User: A binder for Tail tubular protein A has to cover a largely helical surface where greasy and aromatic side chains lie beside charged ones. How does it bury the first kind while accommodating the second?

The target is: MDLLKAVNLILPALGEHPVTRVDRKHPTLAVIMPVIENKVDTALMRGWWFNEFRTTLYPDSEQGIFVPTDTLAFIPDAEYRGNLRGNRLFNQETMDFMWPSPVSGVIQQRLDFEELPNSVATYVFYDALVQVYLIDIGLENVVSEWKQLAKEGEFLATNEHLRNKRHTTKKSSRYARLRGAMRG

The starting minibinder is: QRDFDDLSDDQYFFFRTARPLLRFAADNGDRDLLRYFFRLARDFGMDPETFERLFEEFLEEQQ

Folding the sequences together gives this model.
């Protein structure tokens, strides 16, 4: 979803005129943009087919493990006994930031609003619109319809997520069975 | 007969977001807000006549 178009739907709801660009110096955009960004991050923390992957992180020359700058979270496999502190992986076994070997786990990528699939973007958009409108205006009748639209977007996003997980699993299983049959 | 299936994503987002505000504006006689959203429809690729028809259908459904 285009961010400028999204902002230009929110601004009229607050009694503001549309803008030609997203500029944080604009007083109302200074309120809207952090809400959108927070709702994007909150939605992404659930882990979706498009932002959550298995990966291996490698120690640097000083044996520290740092996550990429676009990391929302990294959850090492339980055997490593680690947790992320800021952008650096803490070793709970040694009680320091030193790692003798690579660490495997699940990483969640941070994405911008424009990079979201439409279903997730719809969910985020209405969730943000509700929050901004309640802070400034708070008319329950208007907000209830947008809350319902957020729930519809979330439902569609969840269905798309499950479909993508099933489709990936199905492909892998078919390929493995086909390769096995070709040997026999 | 509804035209939702013929709307682009932008047109759909515009209409679904705007209609609760337009209903509120109509109920309170806020002509400036109504006029504003009818002008804004073009920025989302929706002609004002299509927007007006969809909005009138929405109001009829609410009775």
């Amino acid at each position: 979803m285009d961010l400028l178009k999204a902002v230009n739907l929110i601004l009229p709801a607050l009694g503001e005129h549309p803008v030609t660009r997203v500029d944080r110096k604009h007083p109302t955009l200074a309120v809207i943009m952090p809400v959108i960004e927070n709702k994007v991050d909150t939605a992404l923390m659930r882990g979706w087919w498009f932002n959550e992957f298995r990966t291996t992180l490698y120690p640097d020359s000083e044996q520290g493990i740092f996550v990429p700058t676009d990391t929302l979270a990294f959850i090492p496999d339980a055997e490593y006994r680690g947790n992320l502190r800021g952008n650096r992986l803490f070793n709970q076994e040694t009680m320091d930031f030193m790692w003798p070997s690579p660490v495997s786990g699940v990483i969640q990528q941070r994405l911008d609003f424009e990079e979201l699939p439409n279903s997730v973007a719809t969910y985020v958009f209405y969730d943000a619109l509700v929050q901004v409108y309640l802070i400034d205006i708070g008319l329950e009748n208007v907000v209830s319809e947008w809350k319902q639209l957020a729930k519809e977007g979330e439902f569609l996003a969840t269905n798309e997520h499950l479909r993508n997980k099933r489709h990936t699993t199905k492909k892998s299983s078919r390929y493995a069975r086909l390769r096995g049959a070709m040997r026999g | 007969q509804r035209d939702f299936d013929d709307l682009s994503d932008d047109q759909y987002f515009f209409f679904r977001t705007a209609r609760p505000l337009l209903r509120f504006a109509a109920d309170n006689g806020d002509r400036d807000l109504l006029r504003y959203f009818f002008r804004l429809a073009r920025d989302f690729g929706m002609d004002p006549e299509t927007f007006e028809r969809l909005f009138e259908e929405f109001l009829e459904e609410q009775q």

Reply: It begins with its second and third helices against the target, and each round tests a change to the template, meaning the best design so far. All structures and binding outcomes here are computed predictions, not experimental measurements.

User: If we swap in D10S on helix 2, does the binder hold on any differently?

Reply: Yes, it is predicted to lose hold. D10 forms a salt bridge with target K5, and with serine the complex cannot be modelled reliably. Losing the charge pair is a plausible cause.

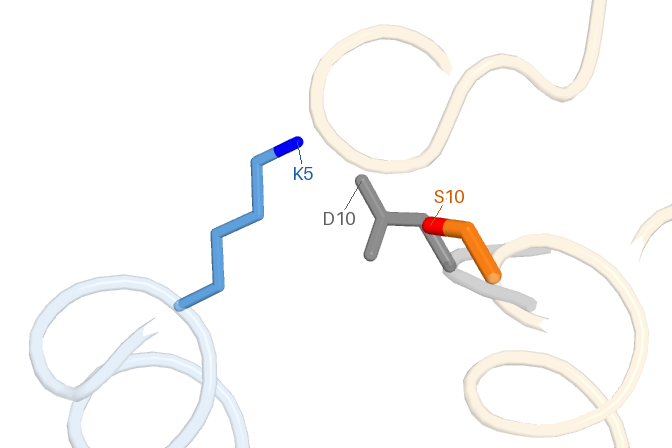
D10S is shown near target K5, with the old side chain gray, the new one orange and the target's residue blue. These views use one predicted model apiece and draw its polar contacts as dashes; the discussion ignores those that don't recur across predictions.

User: Is Y36D, on helix 3, expected to keep, gain or lose binding?

Reply: It is expected to gain a great deal, and becomes the template. Aspartate keeps tyrosine's contacts with target P12 and P18 and adds a hydrogen bond to H17. Binder R16 and R19 also gain contacts with target E145, and binder L33 with target P12. A smaller polar residue may let both helices settle better.

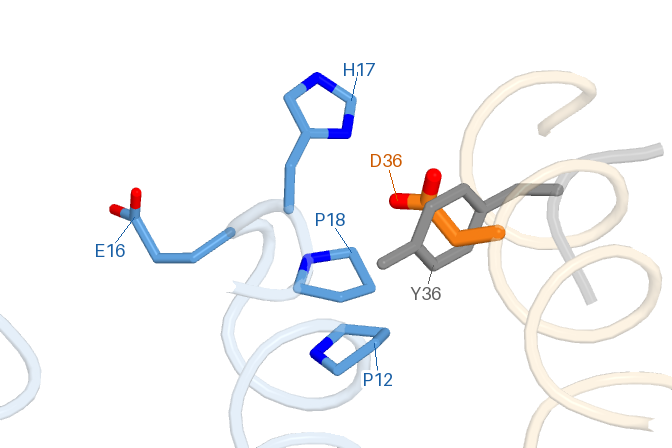
Y36D is shown with target P12, E16, H17 and P18.

User: Is L21M, on helix 2, worth synthesizing for tighter binding?

Reply: No, it is predicted to bind worse. Leucine nestles among target A13, Y133, V142 and W146, while methionine keeps only A13 and W146, and nearby salt bridges rearrange. Branched leucine seems to fill this hydrophobic pocket better.

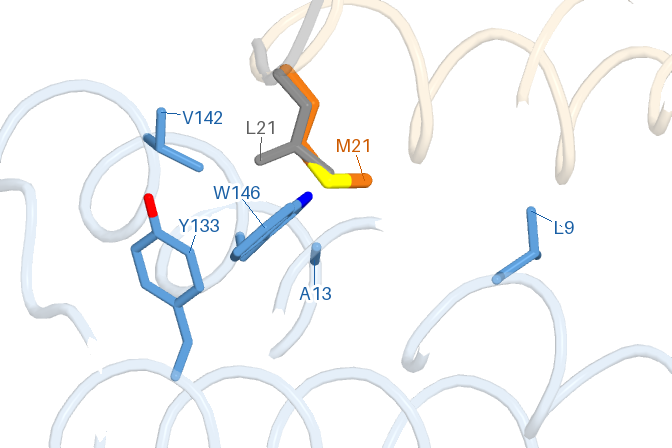
L21M is shown with target A13, Y133, V142 and W146.

User: Is R19K, on the same helix, an improvement over the template?

Reply: No, it is predicted to be on par, so the template stays. Arginine forms a salt bridge with target E145, which lysine only grazes, and binder R16 loses its bridge there too. These particular pairings appear dispensable.

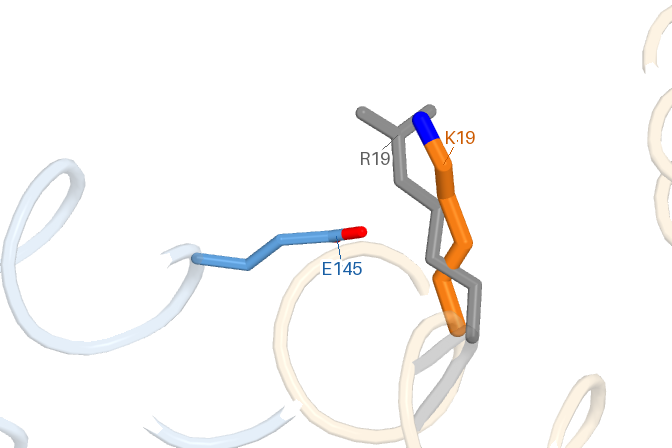
R19K is shown with target E145.

User: Does R16L, a turn earlier, favour binding or disfavour it?

Reply: It disfavours predicted binding. Leucine still meets target L149 but cannot pair with E145, and binder D36 slips off target P12 and P18. Since R19K loses the same bridge without harm, the wider loosening may matter more.

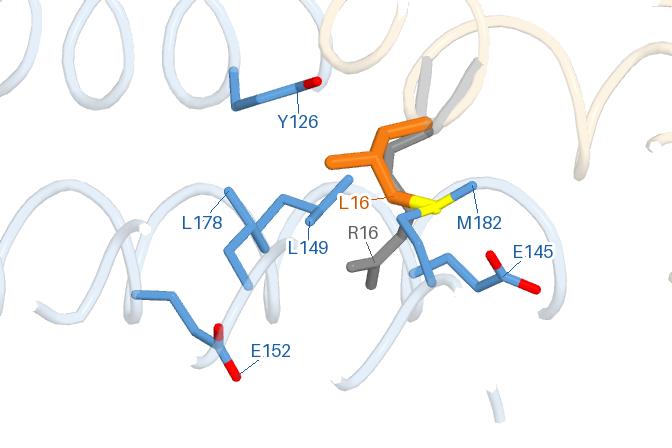
R16L is shown with target E145, L149 and E152.

User: With F24Y on helix 2 and F37G on helix 3, does the grip change?

Reply: Yes, the modelled grip is far weaker. Y24 keeps target L139 and adds V142, but G37 gives up phenylalanine's contacts with target L9 and P12. Binder D36 also loses its hydrogen bond to target H17. Glycine removes hydrophobic bulk and tends to destabilize helices, making it the likelier culprit, though neither substitution is tested alone.

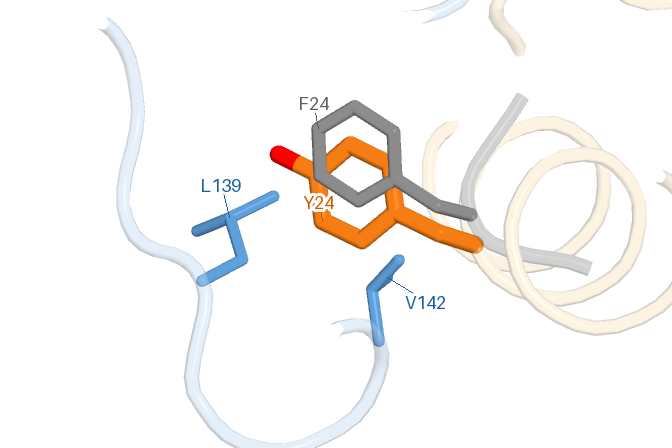
F24Y is shown with target L139 and V142.

User: Should L21Q keep, gain or lose binding?

Reply: It is expected to lose binding. Like methionine, glutamine retains target A13 and W146 but lets go of Y133 and V142. A similar loss with polar and nonpolar replacements suggests that leucine's shape matters.

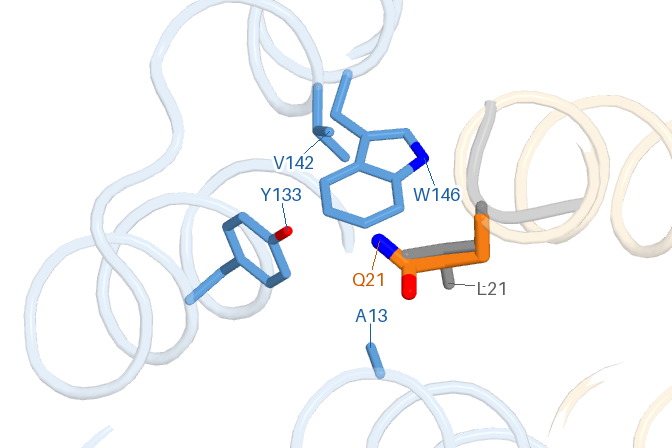
L21Q is shown with target A13, Y133, V142 and W146.

User: Is F44R, on helix 3, worth making for a tighter hold?

Reply: No, predicted binding is much worse. Phenylalanine lies against target K5 and L9, whereas the arginine variant has no dependable placement. Removing a greasy ring and putting a positive charge near a lysine could both hurt.

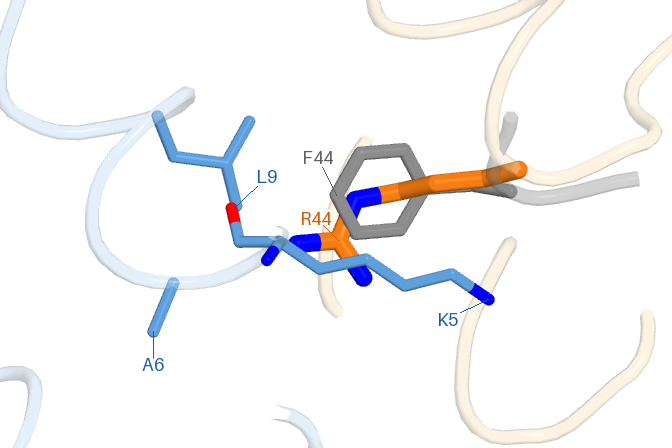
F44R is laid onto the earlier design's pose, beside target K5, A6 and L9.

User: Does F24N improve on the template?

Reply: Yes, it is a predicted improvement and is carried forward. Phenylalanine rests on target L139, while asparagine only brushes L139 and V142. The contacts do not explain the gain.

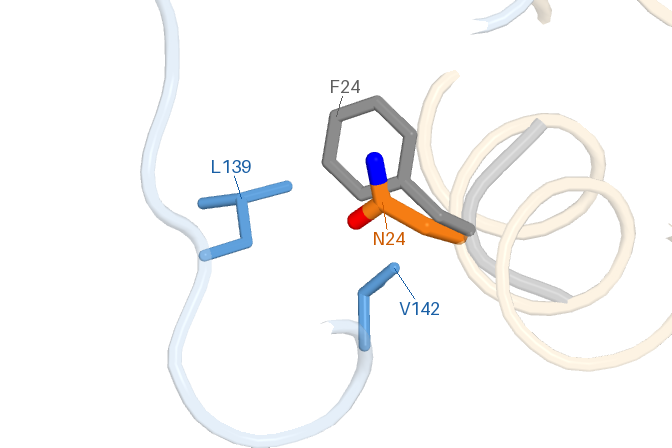
F24N is shown with target L139 and V142.

User: Does L33Q, on helix 3, help or hinder binding?

Reply: It is predicted to hinder it. Leucine's nonpolar contact with target P12 becomes a hydrogen bond to that residue's backbone, and binder F37 loses target L9. The new bond apparently does not repay the lost packing.

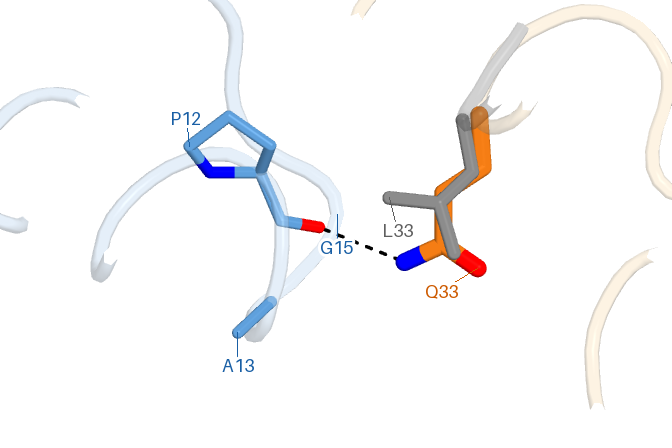
L33Q is shown with target P12, A13 and G15.

User: If T17W goes into helix 2, does the binder hold differently?

Reply: Yes, its computed hold is far weaker. Tryptophan keeps threonine's contacts with target L9, F125 and Y126 and the backbone hydrogen bond to W146, but loses the hydrogen bond to Y126. Binder L21, L33 and D36 also shed contacts, suggesting that the large ring crowds the interface.

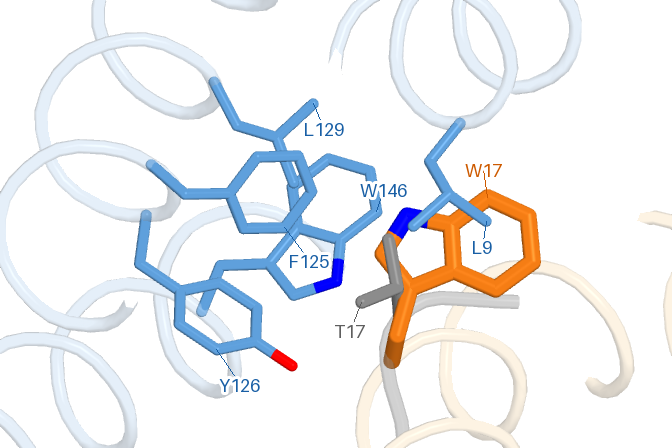
T17W is shown with target L9, F125, Y126 and W146.

User: Would R16Q with P20A, both on helix 2, keep, gain or lose binding?

Reply: The pair is expected to lose binding. Q16 stays against target L149 without the salt bridge to E145. Proline touches target V142, E145 and W146, but alanine reaches only V142. Either substitution could be responsible.

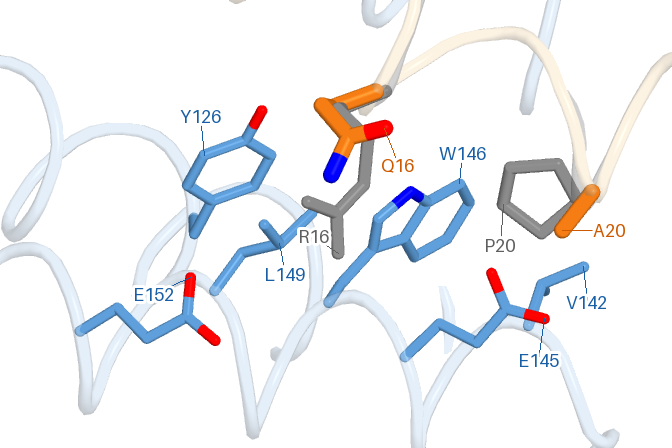
R16Q and P20A are shown with target V142, E145, W146 and L149.

User: Is Y12F on helix 2, together with L33R, worth synthesizing?

Reply: No, it is predicted to bind far worse. F12 loses tyrosine's faint contact with target E152. R33 trades packing against target P12 for hydrogen bonds to the backbone of P12 and A13, and binder L21 loses target V142. This echoes L33Q, although the round cannot separate the two substitutions.

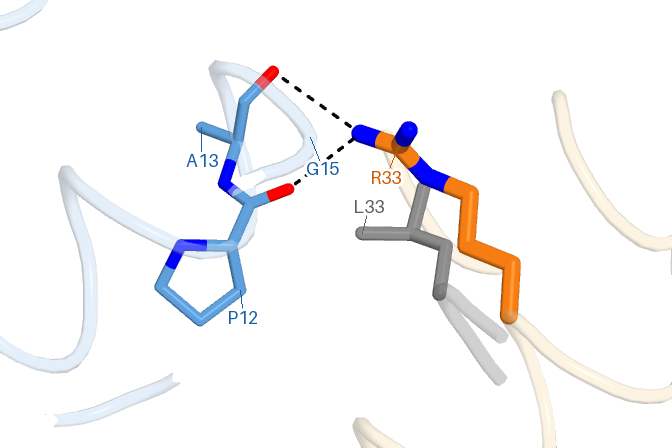
L33R is shown with target P12, A13 and G15.

User: Is L40Y, on helix 3, better than the template?

Reply: No, the prediction is a large step backward. Leucine sits against target N8 and P18. Tyrosine meets target P12 and P18 and hydrogen-bonds to H17, while binder D36 loses those very contacts. The ring seems to displace its neighbour.

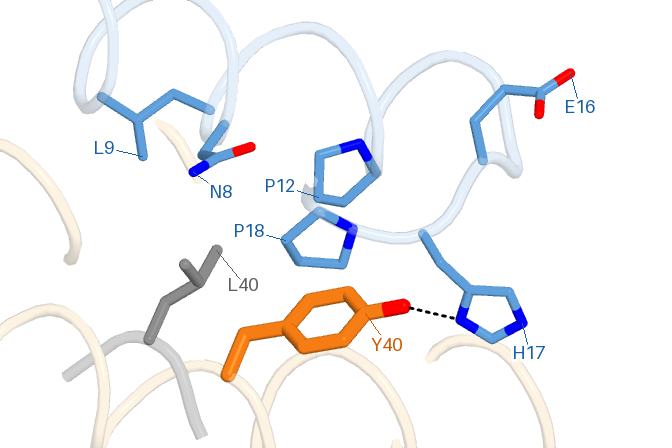
L40Y is shown with target N8, P12, H17 and P18.

User: Do R23E on helix 2 and D43Y on helix 3 together favour or disfavour binding?

Reply: They strongly disfavour modelled binding. E23 loses arginine's glancing contact with target N141, and Y43 only skims target K5, where aspartate makes a backbone hydrogen bond. The lost bond or the altered charges may contribute, but neither substitution is isolated.

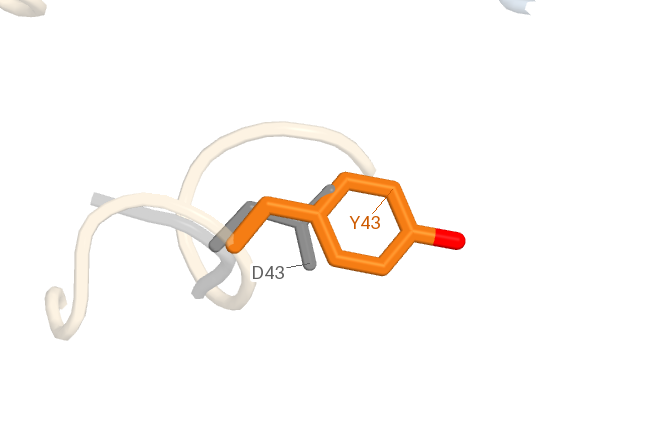
D43Y is shown with no target residue close enough to be drawn.

User: If we swap in D10E and D36T, does the hold change?

Reply: Yes, it is predicted to hold better, and both enter the template. E10 keeps the salt bridge to target K5, while T36 stays against target P12 and P18 without the hydrogen bond to H17, so that bond appears not to be essential. Glutamate's reach or threonine's methyl group might help, but the contacts do not settle which.

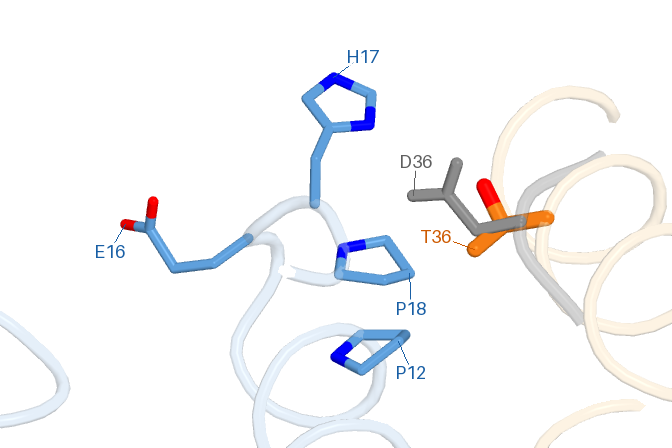
D36T is shown with target P12, E16, H17 and P18.

User: Is L40T likely to keep, gain or lose binding?

Reply: It is expected to lose a lot. Leucine's packing against target N8 and P18 gives way to marginal contact with N8, P12 and P18, and binder L33 and T36 lose contacts too. Threonine is probably too short and polar here.

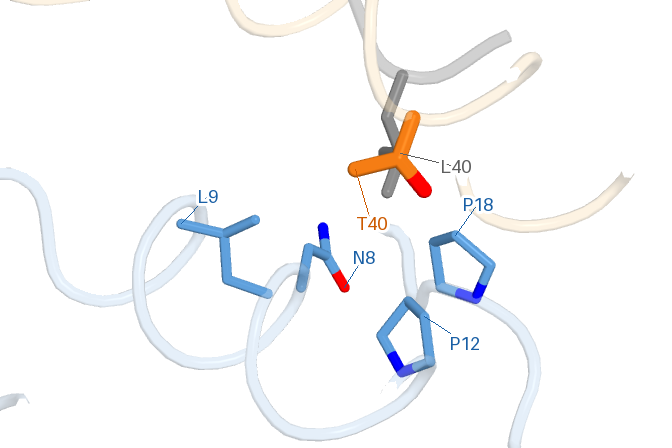
L40T is shown with target N8, L9, P12 and P18.

User: Is L40V worth making for tighter binding?

Reply: No, predicted binding is worse. Valine keeps target P18 but not N8, binder T36 loses target P18, and the salt bridges of helix 2 rearrange. The milder loss than with threonine suggests that nonpolar character helps, but leucine's length matters too.

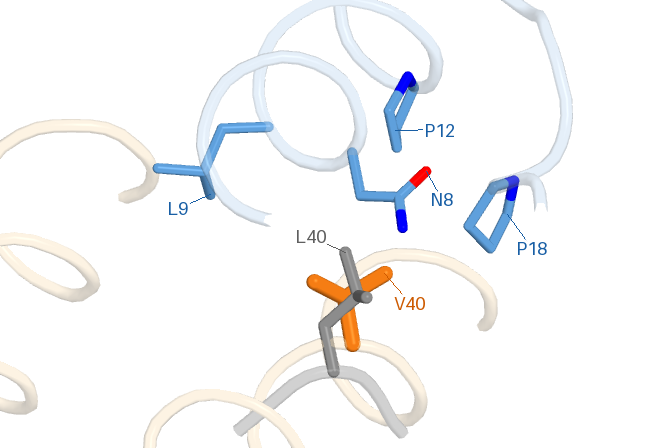
L40V is shown with target N8, L9, P12 and P18.

User: Which design comes out best?

Reply: The one carrying D10E, F24N and Y36T relative to the start: QRDFDDLSDEQYFFFRTARPLLRNAADNGDRDLLRTFFRLARDFGMDPETFERLFEEFLEEQQ

It is predicted to bind far better than the starting design, with a confidently modelled interface. Binder F4, L7, Y12 and R16 also reach the target's end at M182 or R183, though no round establishes what this adds.

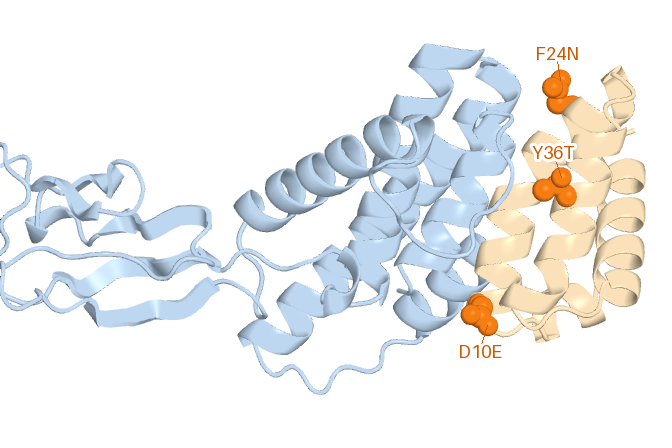
The final complex is shown with the target pale blue, the binder pale orange and the side chains that differ from the start as orange spheres.

User: What does this target want from a binder?

Reply: The predictions favour a closely fitted hydrophobic face. On helix 2, that means leucine at 21 for the pocket around target Y133 and W146, and a small hydrogen-bonding threonine at 17 beside target Y126. On helix 3, it means leucines at 33 and 40 against target P12 and P18, and phenylalanine at 44 against target K5 and L9. Binder F13, F14, P20 and F37 complete this face, though none is tested alone.

Around it, they favour an acidic residue at binder position 10 for target K5, arginine at 16, and smaller polar residues over the original rings at 24 and 36, while 19 accepts arginine or lysine. They argue against large rings at 17 or 40, shorter side chains at 40, positive charge at 44, and trading snug nonpolar packing for a new hydrogen bond.